Q: The target is the outer membrane chaperone Skp (OmpH) from Methylovorus.

Target sequence: MKTLKHIALAATLALASMHASAEIKIGYVHLQTVMQSPQFLATGQKLQAEFKPRNAELQQAYKQLEDRETAFSKDSLTMTESVARTKRRDLNNQRVDLERRQRALQEEFEQRKKDELANLQDRINKAVTAVAQSEGYDIVFYNTSAYVGKRVDITDKIIKQLK

Starting binder: SFREEVERRLEERRAAARGNLGAQFEFRNLERNARRVYRIGERAARDPSAISPERLELLRRLLLASLENGSGLAVSPEDAD

Computed backbone of the complex, before any changes:
């Protein structure tokens, strides 16, 4: 009787240990590292390369306007009042136009930065979803300051998935 | 309760994220994670063998820590300059 009870108890304990719970798989992404990835930096470099020459053209136009204003200051001494007034108006109109163009360029640059950031954020979200699905992560945490072990850190996998 | 604490901190993060694309991105991910933790807890209530109590506690602590650390890795257009 006692021997059968011990065998039955041992079998029950063995069966219970064989019903171990499925482990919840937790992942971590260090978003600061993702944002310093080559893909993220290349996007910023590409945007700068697009806008740098356009800004240089505006700076050269300002330089040319400054030279024309200096020349006018010297030449106005020999002009009639009517001629001088017309040339001054033309220079002022040129300045207003350049200021408008500079403001428009700055606004376009800011909008392009916002668009590229939104695109990268969407791509990060898609990459995290794909890795989580393919590797069975139940939940992925972002932006903790705590150190995490390499087993739960999928940051490098996310960087590799960015396009 | 745990859920009440999570929802309160989520609302604080939502309000703080107004006008900041990086903070809004982070908030949406935190909100998604909260829903996942709620679902896992509901599963554990229906099937106590689905997750160990210790691991469920760890998961809940990780969620709260992610909400409390306003370490807000804000990706801001102004920071791109």
């Amino acid at each position: 009787m006692k021997t059968l009870k011990h065998i039955a108890l041992a079998a029950t304990l063995a069966l219970a240990s064989m019903h171990a719970s499925a482990e919840i798989k937790i992942g971590y992404v260090h978003l600061q590292t993702v944002m310093q990835s080559p893909q993220f930096l290349a996007t910023g470099q590409k945007l700068q390369a697009e806008f740098k020459p356009r800004n240089a053209e505006l700076q050269q136009a300002y330089k040319q306007l400054e030279d024309r204003e200096t020349a006018f200051s010297k030449d106005s001494l020999t002009m009639t009042e009517s001629v001088a007034r017309t040339k001054r108006r033309d220079l002022n109109n040129q300045r207003v136009d350049l200021e408008r163009r500079q403001r428009a360029l700055q606004e376009e640059f800011e909008q392009r930065k916002k668009d590229e950031l939104a695109n990268l954020q969407d791509r990060i979200n898609k990459a995290v979803t794909a890795v989580a699905q393919s590797e069975g992560y139940d939940i992925v945490f972002y932006n903790t300051s705590a150190y995490v072990g390499k087993r739960v850190d999928i940051t490098d996998k996310i960087i590799k998935q960015l396009k | 309760s745990f859920r009440e604490e999570v929802e309160r901190r989520l609302e604080e993060r939502r309000a703080a994220a107004r006008g900041n694309l990086g903070a809004q991105f982070e908030f949406r991910n935190l909100e998604r994670n909260a829903r996942r933790v709620y679902r896992i807890g509901e599963r554990a209530a229906r099937d106590p063998s689905a997750i160990s109590p210790e691991r469920l506690e760890l998961l809940r602590r990780l969620l709260l820590a992610s909400l409390e650390n306003g370490s807000g890795l804000a990706v801001s257009p102004e920071d791109a300059d």

All structures and binding outcomes here are computed predictions, and none has been measured.

In the starting binder, N33 on helix 2 rests against the target's I139 and hydrogen-bonds to the backbone of V140. Can you tell me whether N33Q improves affinity?

A: No, predicted affinity drops sharply. The candidate has no reliable bound structure, so its contacts are unknown. Glutamine keeps the amide but adds a carbon, which may overshoot the backbone that asparagine reaches. The starting design remains the incumbent.

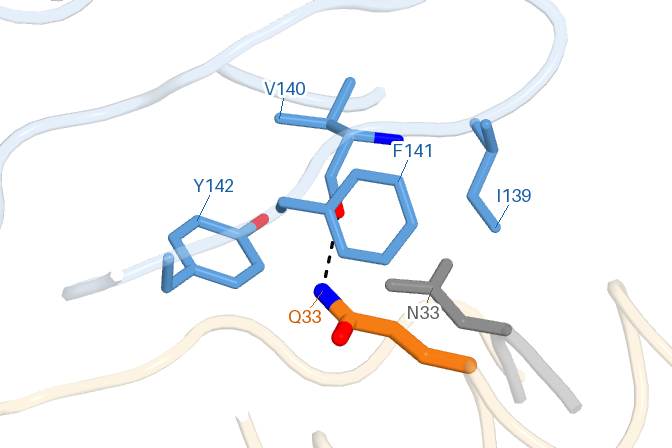
N33Q near target I139, V140, F141 and Y142, with the old side chain gray, the new one orange and target residues blue. Dashes in these pictures mark polar contacts in a single prediction; the text counts only contacts that most of the models share.

Q: The binder's L59, on helix 3, lies against the target's I26 and F141. Does binding survive L59I intact?

A: Yes, it is predicted to be essentially intact. The binder shifts, isoleucine touches the target's I24 and I26, and the binder's F25 leaves Y142. Exchanging one hydrophobic neighbor for another seems an even trade, and the incumbent stays.

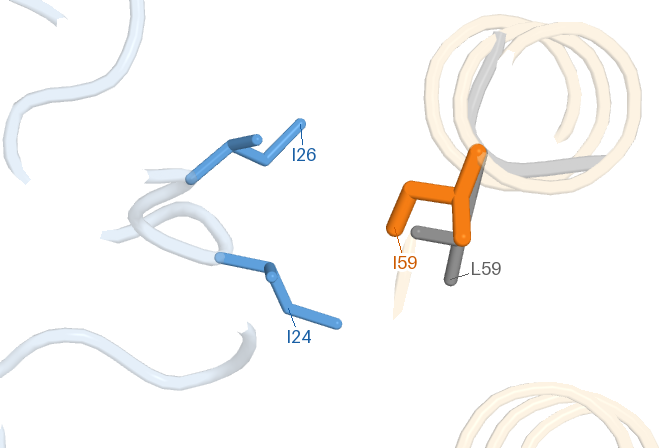
L59I beside target I24 and I26, with the old binder laid onto the new pose.

Q: The binder's F25, on helix 2, sits among the target's L31, Q121, I124, N125 and Y142. How does F25W look for binding?

A: Promising: predicted binding improves. Tryptophan keeps the same neighbors, and its larger ring probably fills this partly hydrophobic site more fully. The binder also repositions, gaining a hydrogen bond from its N29 to the target's N125 and a backbone hydrogen bond between its S52 and the target's E23. F25W enters the incumbent.

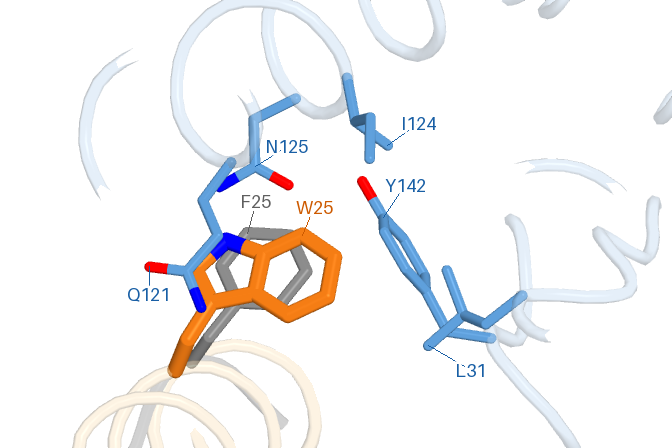
F25W among target L31, Q121, I124, N125 and Y142.

Q: Next door, the binder's E26 has no consistent contact with the target. Does E26W improve affinity?

A: No, computed affinity falls steeply. The tryptophan does reach the target's L31 and Y142, but the binder moves and its N29 loses the hydrogen bond to N125. The bulky ring may disturb the seating of helix 2, costing more than its contacts supply. The incumbent stays.

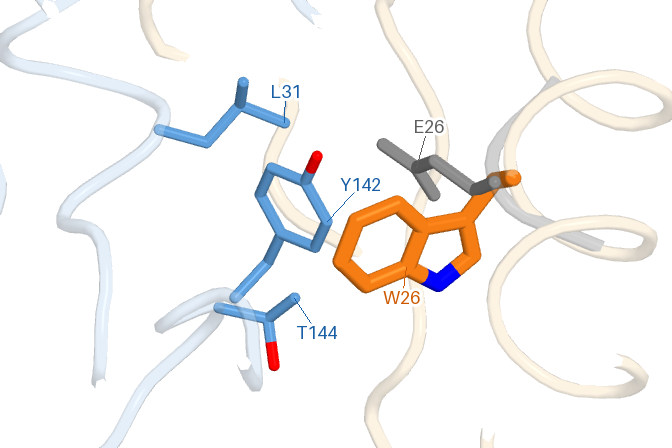
E26W near target L31, Y142 and T144.

Q: The binder's R43, on helix 2, only grazes the target's I24, while its L62, on helix 3, leans on I26 and F141. Does binding survive R43Y+L62G intact?

A: No, it is predicted to weaken greatly, and no dependable pose emerges. Glycine removes a hydrophobic side chain and tends to destabilize helices, which makes it a plausible cause, but its effect cannot be separated from the tyrosine's. Neither mutation is kept.

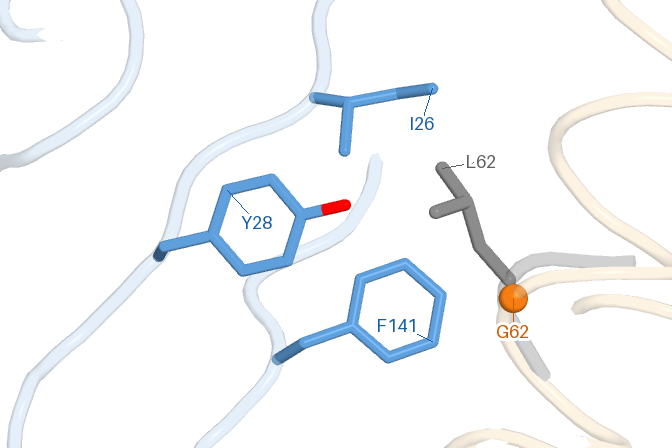
L62G near target I26, Y28 and F141, with the variant laid onto the earlier design's pose.

Q: With W25 in place, the binder's L59 touches the target's I26, I139 and F141. How does L59I look in this setting?

A: Unremarkable, with predicted binding about unchanged. The binder again shifts, and isoleucine settles against the target's I24 and I26. These hydrophobic strand residues and their neighbors appear to accept either isomer. The incumbent keeps leucine.

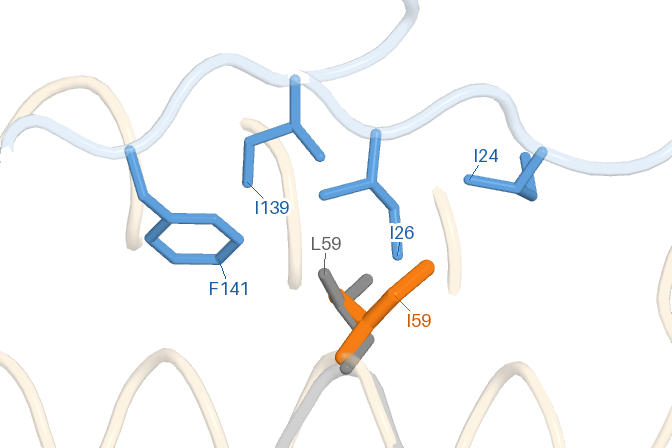
L59I near target I24, I26, I139 and F141.

Q: The binder's L21, on helix 2, rests on the target's K114. Can you tell me whether L21I raises affinity?

A: No, modelled affinity is steady. Isoleucine also rests on K114, presumably along the lysine's hydrocarbon stem, where either shape could serve. The binder moves and loses the backbone hydrogen bond between its S52 and the target's E23, with little apparent cost. The incumbent is unchanged.

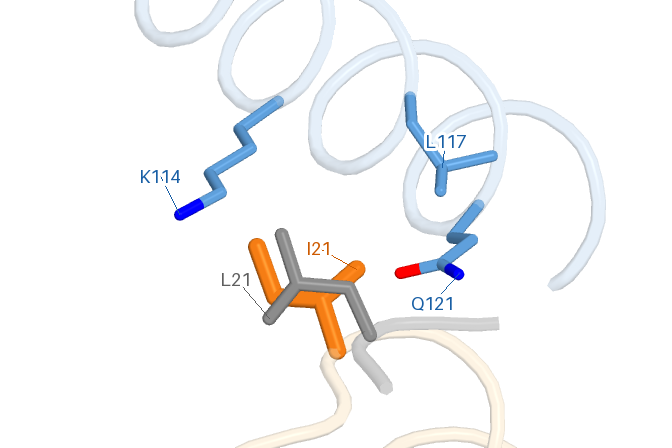
L21I near target K114, L117 and Q121.

Q: Back at the binder's L62, against the target's I26 and F141, does binding survive L62V?

A: Yes, the prediction is about level. The shorter valine keeps F141 but lets go of I26. As the pose adjusts, the binder's N33 also meets F141, which may compensate. Leucine stays in the incumbent.

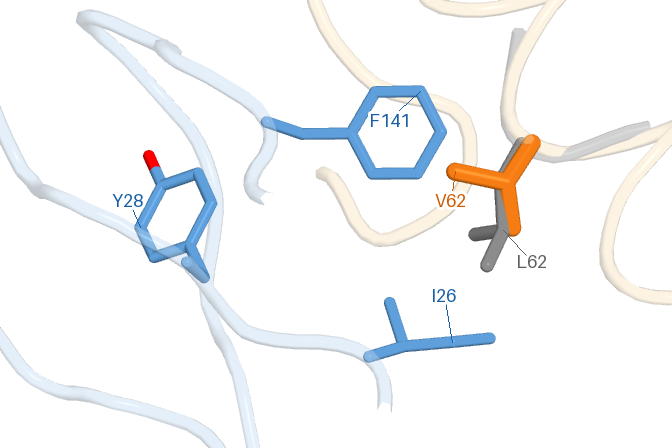
L62V near target I26, Y28 and F141.

Q: How does L59F look, replacing the binder leucine that touches the target's I26, I139 and F141?

A: Poor; predicted binding deteriorates badly, and the complex cannot be modelled with confidence. Since leucine and isoleucine both fit, the likely trouble is a rigid ring too large for the space. The incumbent stands.

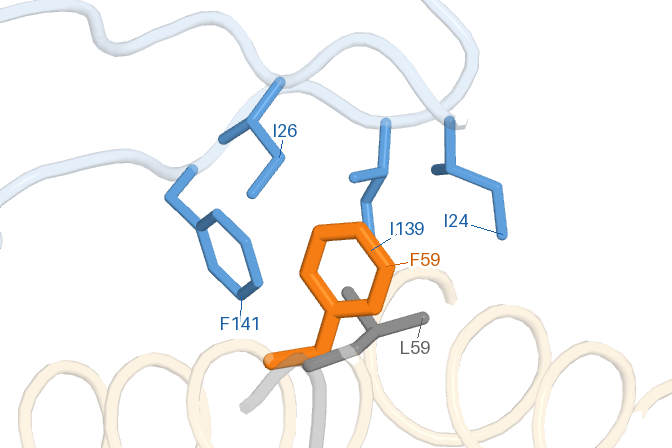
L59F near target I24, I26, I139 and F141.

Q: The binder's G22, on helix 2, just brushes the target's L117 and Q121, and its C-terminal D81 has no lasting contact. Does G22T+D81W improve affinity?

A: Yes, predicted affinity improves. T22 still only brushes the same residues. W81 nestles among the target's F40, T43, G44, L47, K113, E116 and L117, hydrogen-bonding to the backbone of F40 and, through its own backbone, to Q48. The binder shifts, bringing its L73 onto the target's Q32 and its E78 onto L117, while the bond between its S52 and the target's E23 is lost.

A large aromatic side chain suits this largely nonpolar pocket between helices far better than aspartate would, and it may anchor the tail. Neither mutation appears alone, however, so the gain belongs to the pair. Both join the incumbent.

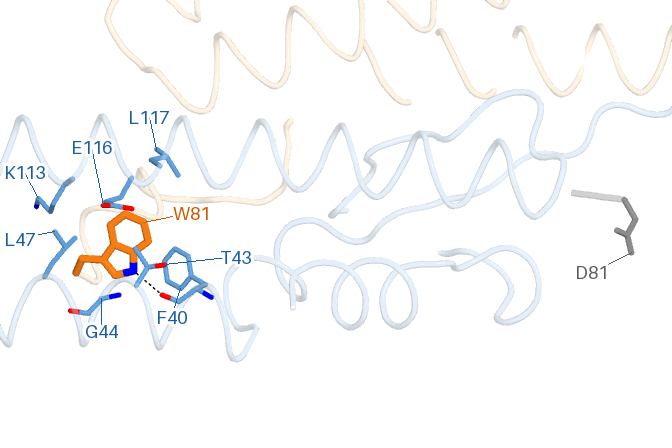
D81W among target F40, T43, G44, L47, K113, E116 and L117, with the old binder laid onto the new pose.

Q: The binder's L62 still contacts the target's I26 and F141. Does binding survive L62Y intact?

A: Yes, it is expected to hold about even. Tyrosine gives up I26, keeps F141, reaches T144 and Y147, and hydrogen-bonds to R151. Together with valine, this suggests a position with room for different sizes, where added contacts need not bring a gain. The incumbent keeps L62.

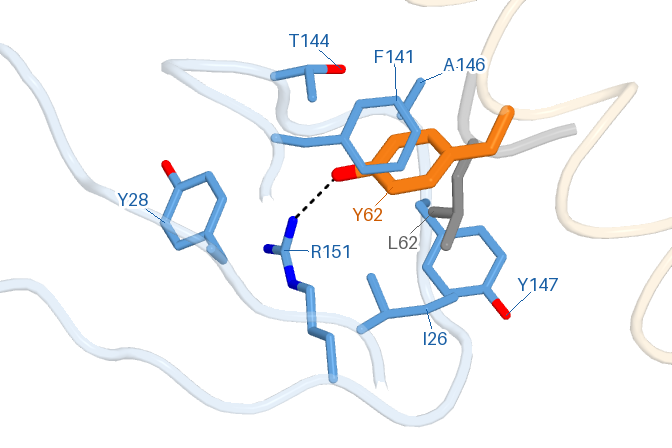
L62Y near target I26, Y28, F141, T144, A146, Y147 and R151.

Q: The binder's I40, on helix 2, sits against the target's I24. How does I40V look for binding?

A: Unremarkable: computed binding hardly moves. Valine only skims I24, so close packing here seems to matter little. Elsewhere, the binder's D79 comes near the target's E110, another negative charge. The mutation is not kept.

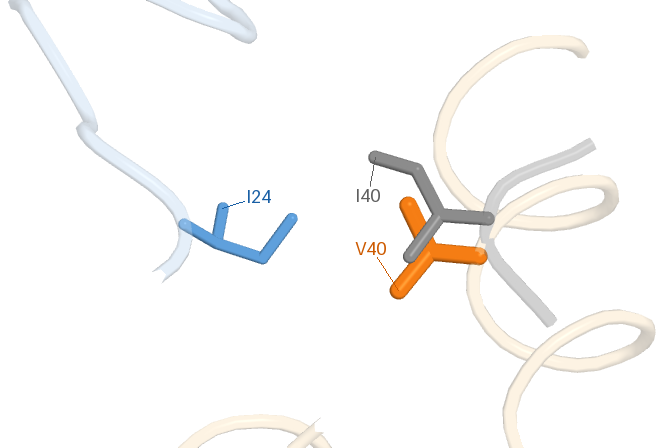
I40V beside target I24.

Q: In the present incumbent, the binder's E26 touches the target's L31. Can you tell me whether E26I improves affinity?

A: No, predicted affinity is steady. Isoleucine also touches L31, and the binder's W25 gains the target's M35. However, the binder's N29 loses its hydrogen bond to N125, and its E78 leaves K113. These changes may offset each other. The incumbent stays.

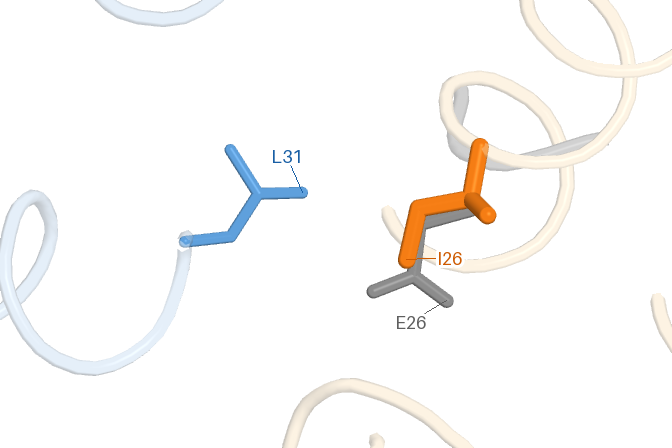
E26I beside target L31.

Q: Does binding survive E26D, which shortens that same binder glutamate next to the target's L31?

A: Yes, and it is predicted to improve. Aspartate makes no regular contact with the target. In the tail, the binder's L73 gains the target's M35, while its P77 leaves F40. These contacts do not clearly explain the gain. With tryptophan far worse and isoleucine level, one inference is that this position does best staying out of the way. E26D enters the incumbent.

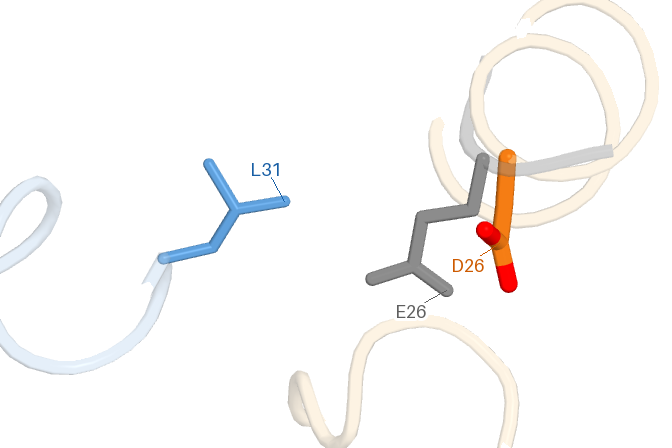
E26D near target L31.

Q: The binder's D79, in the tail, lies close to the target's E110, and both are negatively charged. How does D79N look for binding?

A: Unremarkable, with predicted binding much the same. The neutral asparagine only grazes the target's K113, and the binder's L21 picks up A118. Any repulsion was probably mild, perhaps because water screens the charges. The incumbent keeps D79.

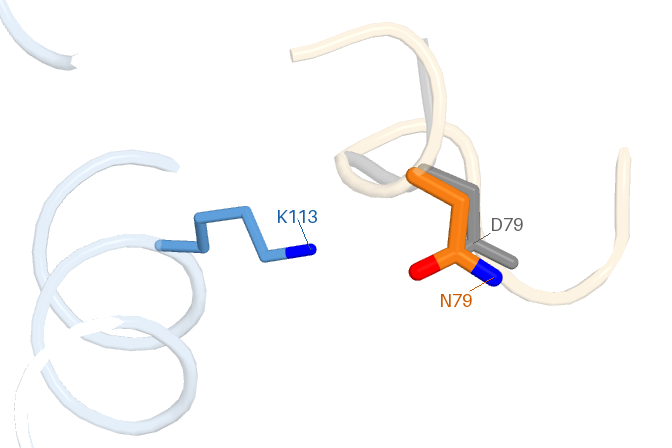
D79N near target K113.

Q: Which design comes out best overall?

A: The incumbent carrying G22T+F25W+E26D+D81W. It is predicted to bind far better than the starting design, and its interface is modelled with confidence.

Its sequence: SFREEVERRLEERRAAARGNLTAQWDFRNLERNARRVYRIGERAARDPSAISPERLELLRRLLLASLENGSGLAVSPEDAW

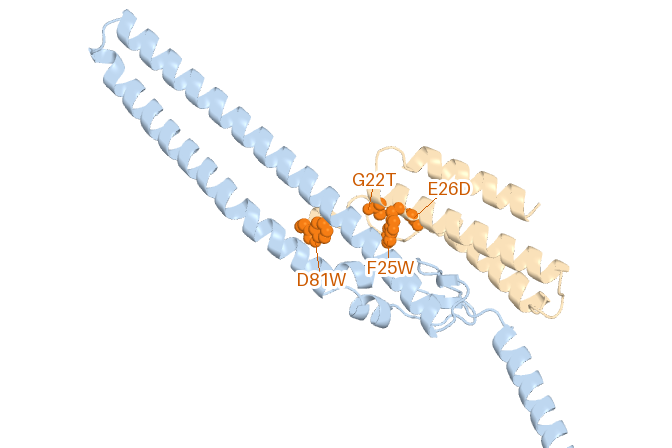
The whole final complex, with the target pale blue, the binder pale orange and the side chains that differ from the start as orange spheres.

Q: What does this target want from a binder?

A: On helix 2, the predictions favor a large aromatic at binder position 25, where tryptophan lies among the target's L31, Q121, I124 and Y142 and, in the best design, hydrogen-bonds to N125. Short amides support it, with the binder's N29 bonding to N125 and its N33 to the backbone of V140. Position 26 does best with a short aspartate that stays clear of the target.

On helix 3, they favor a medium aliphatic side chain at position 59, facing the target's I26, I139 and F141. Position 62 accepts leucine, valine or tyrosine against F141. In the tail, they favor W81 in the pocket lined by the target's F40, L47 and L117, with the caveat that it arrives together with T22. The binder's L73 adds hydrophobic contact with the target's L31 and M35. Conservative changes at binder positions 21, 40 and 79 make little predicted difference.

The predictions argue against lengthening N33 to glutamine, putting tryptophan at 26 or phenylalanine at 59, and combining R43Y with L62G.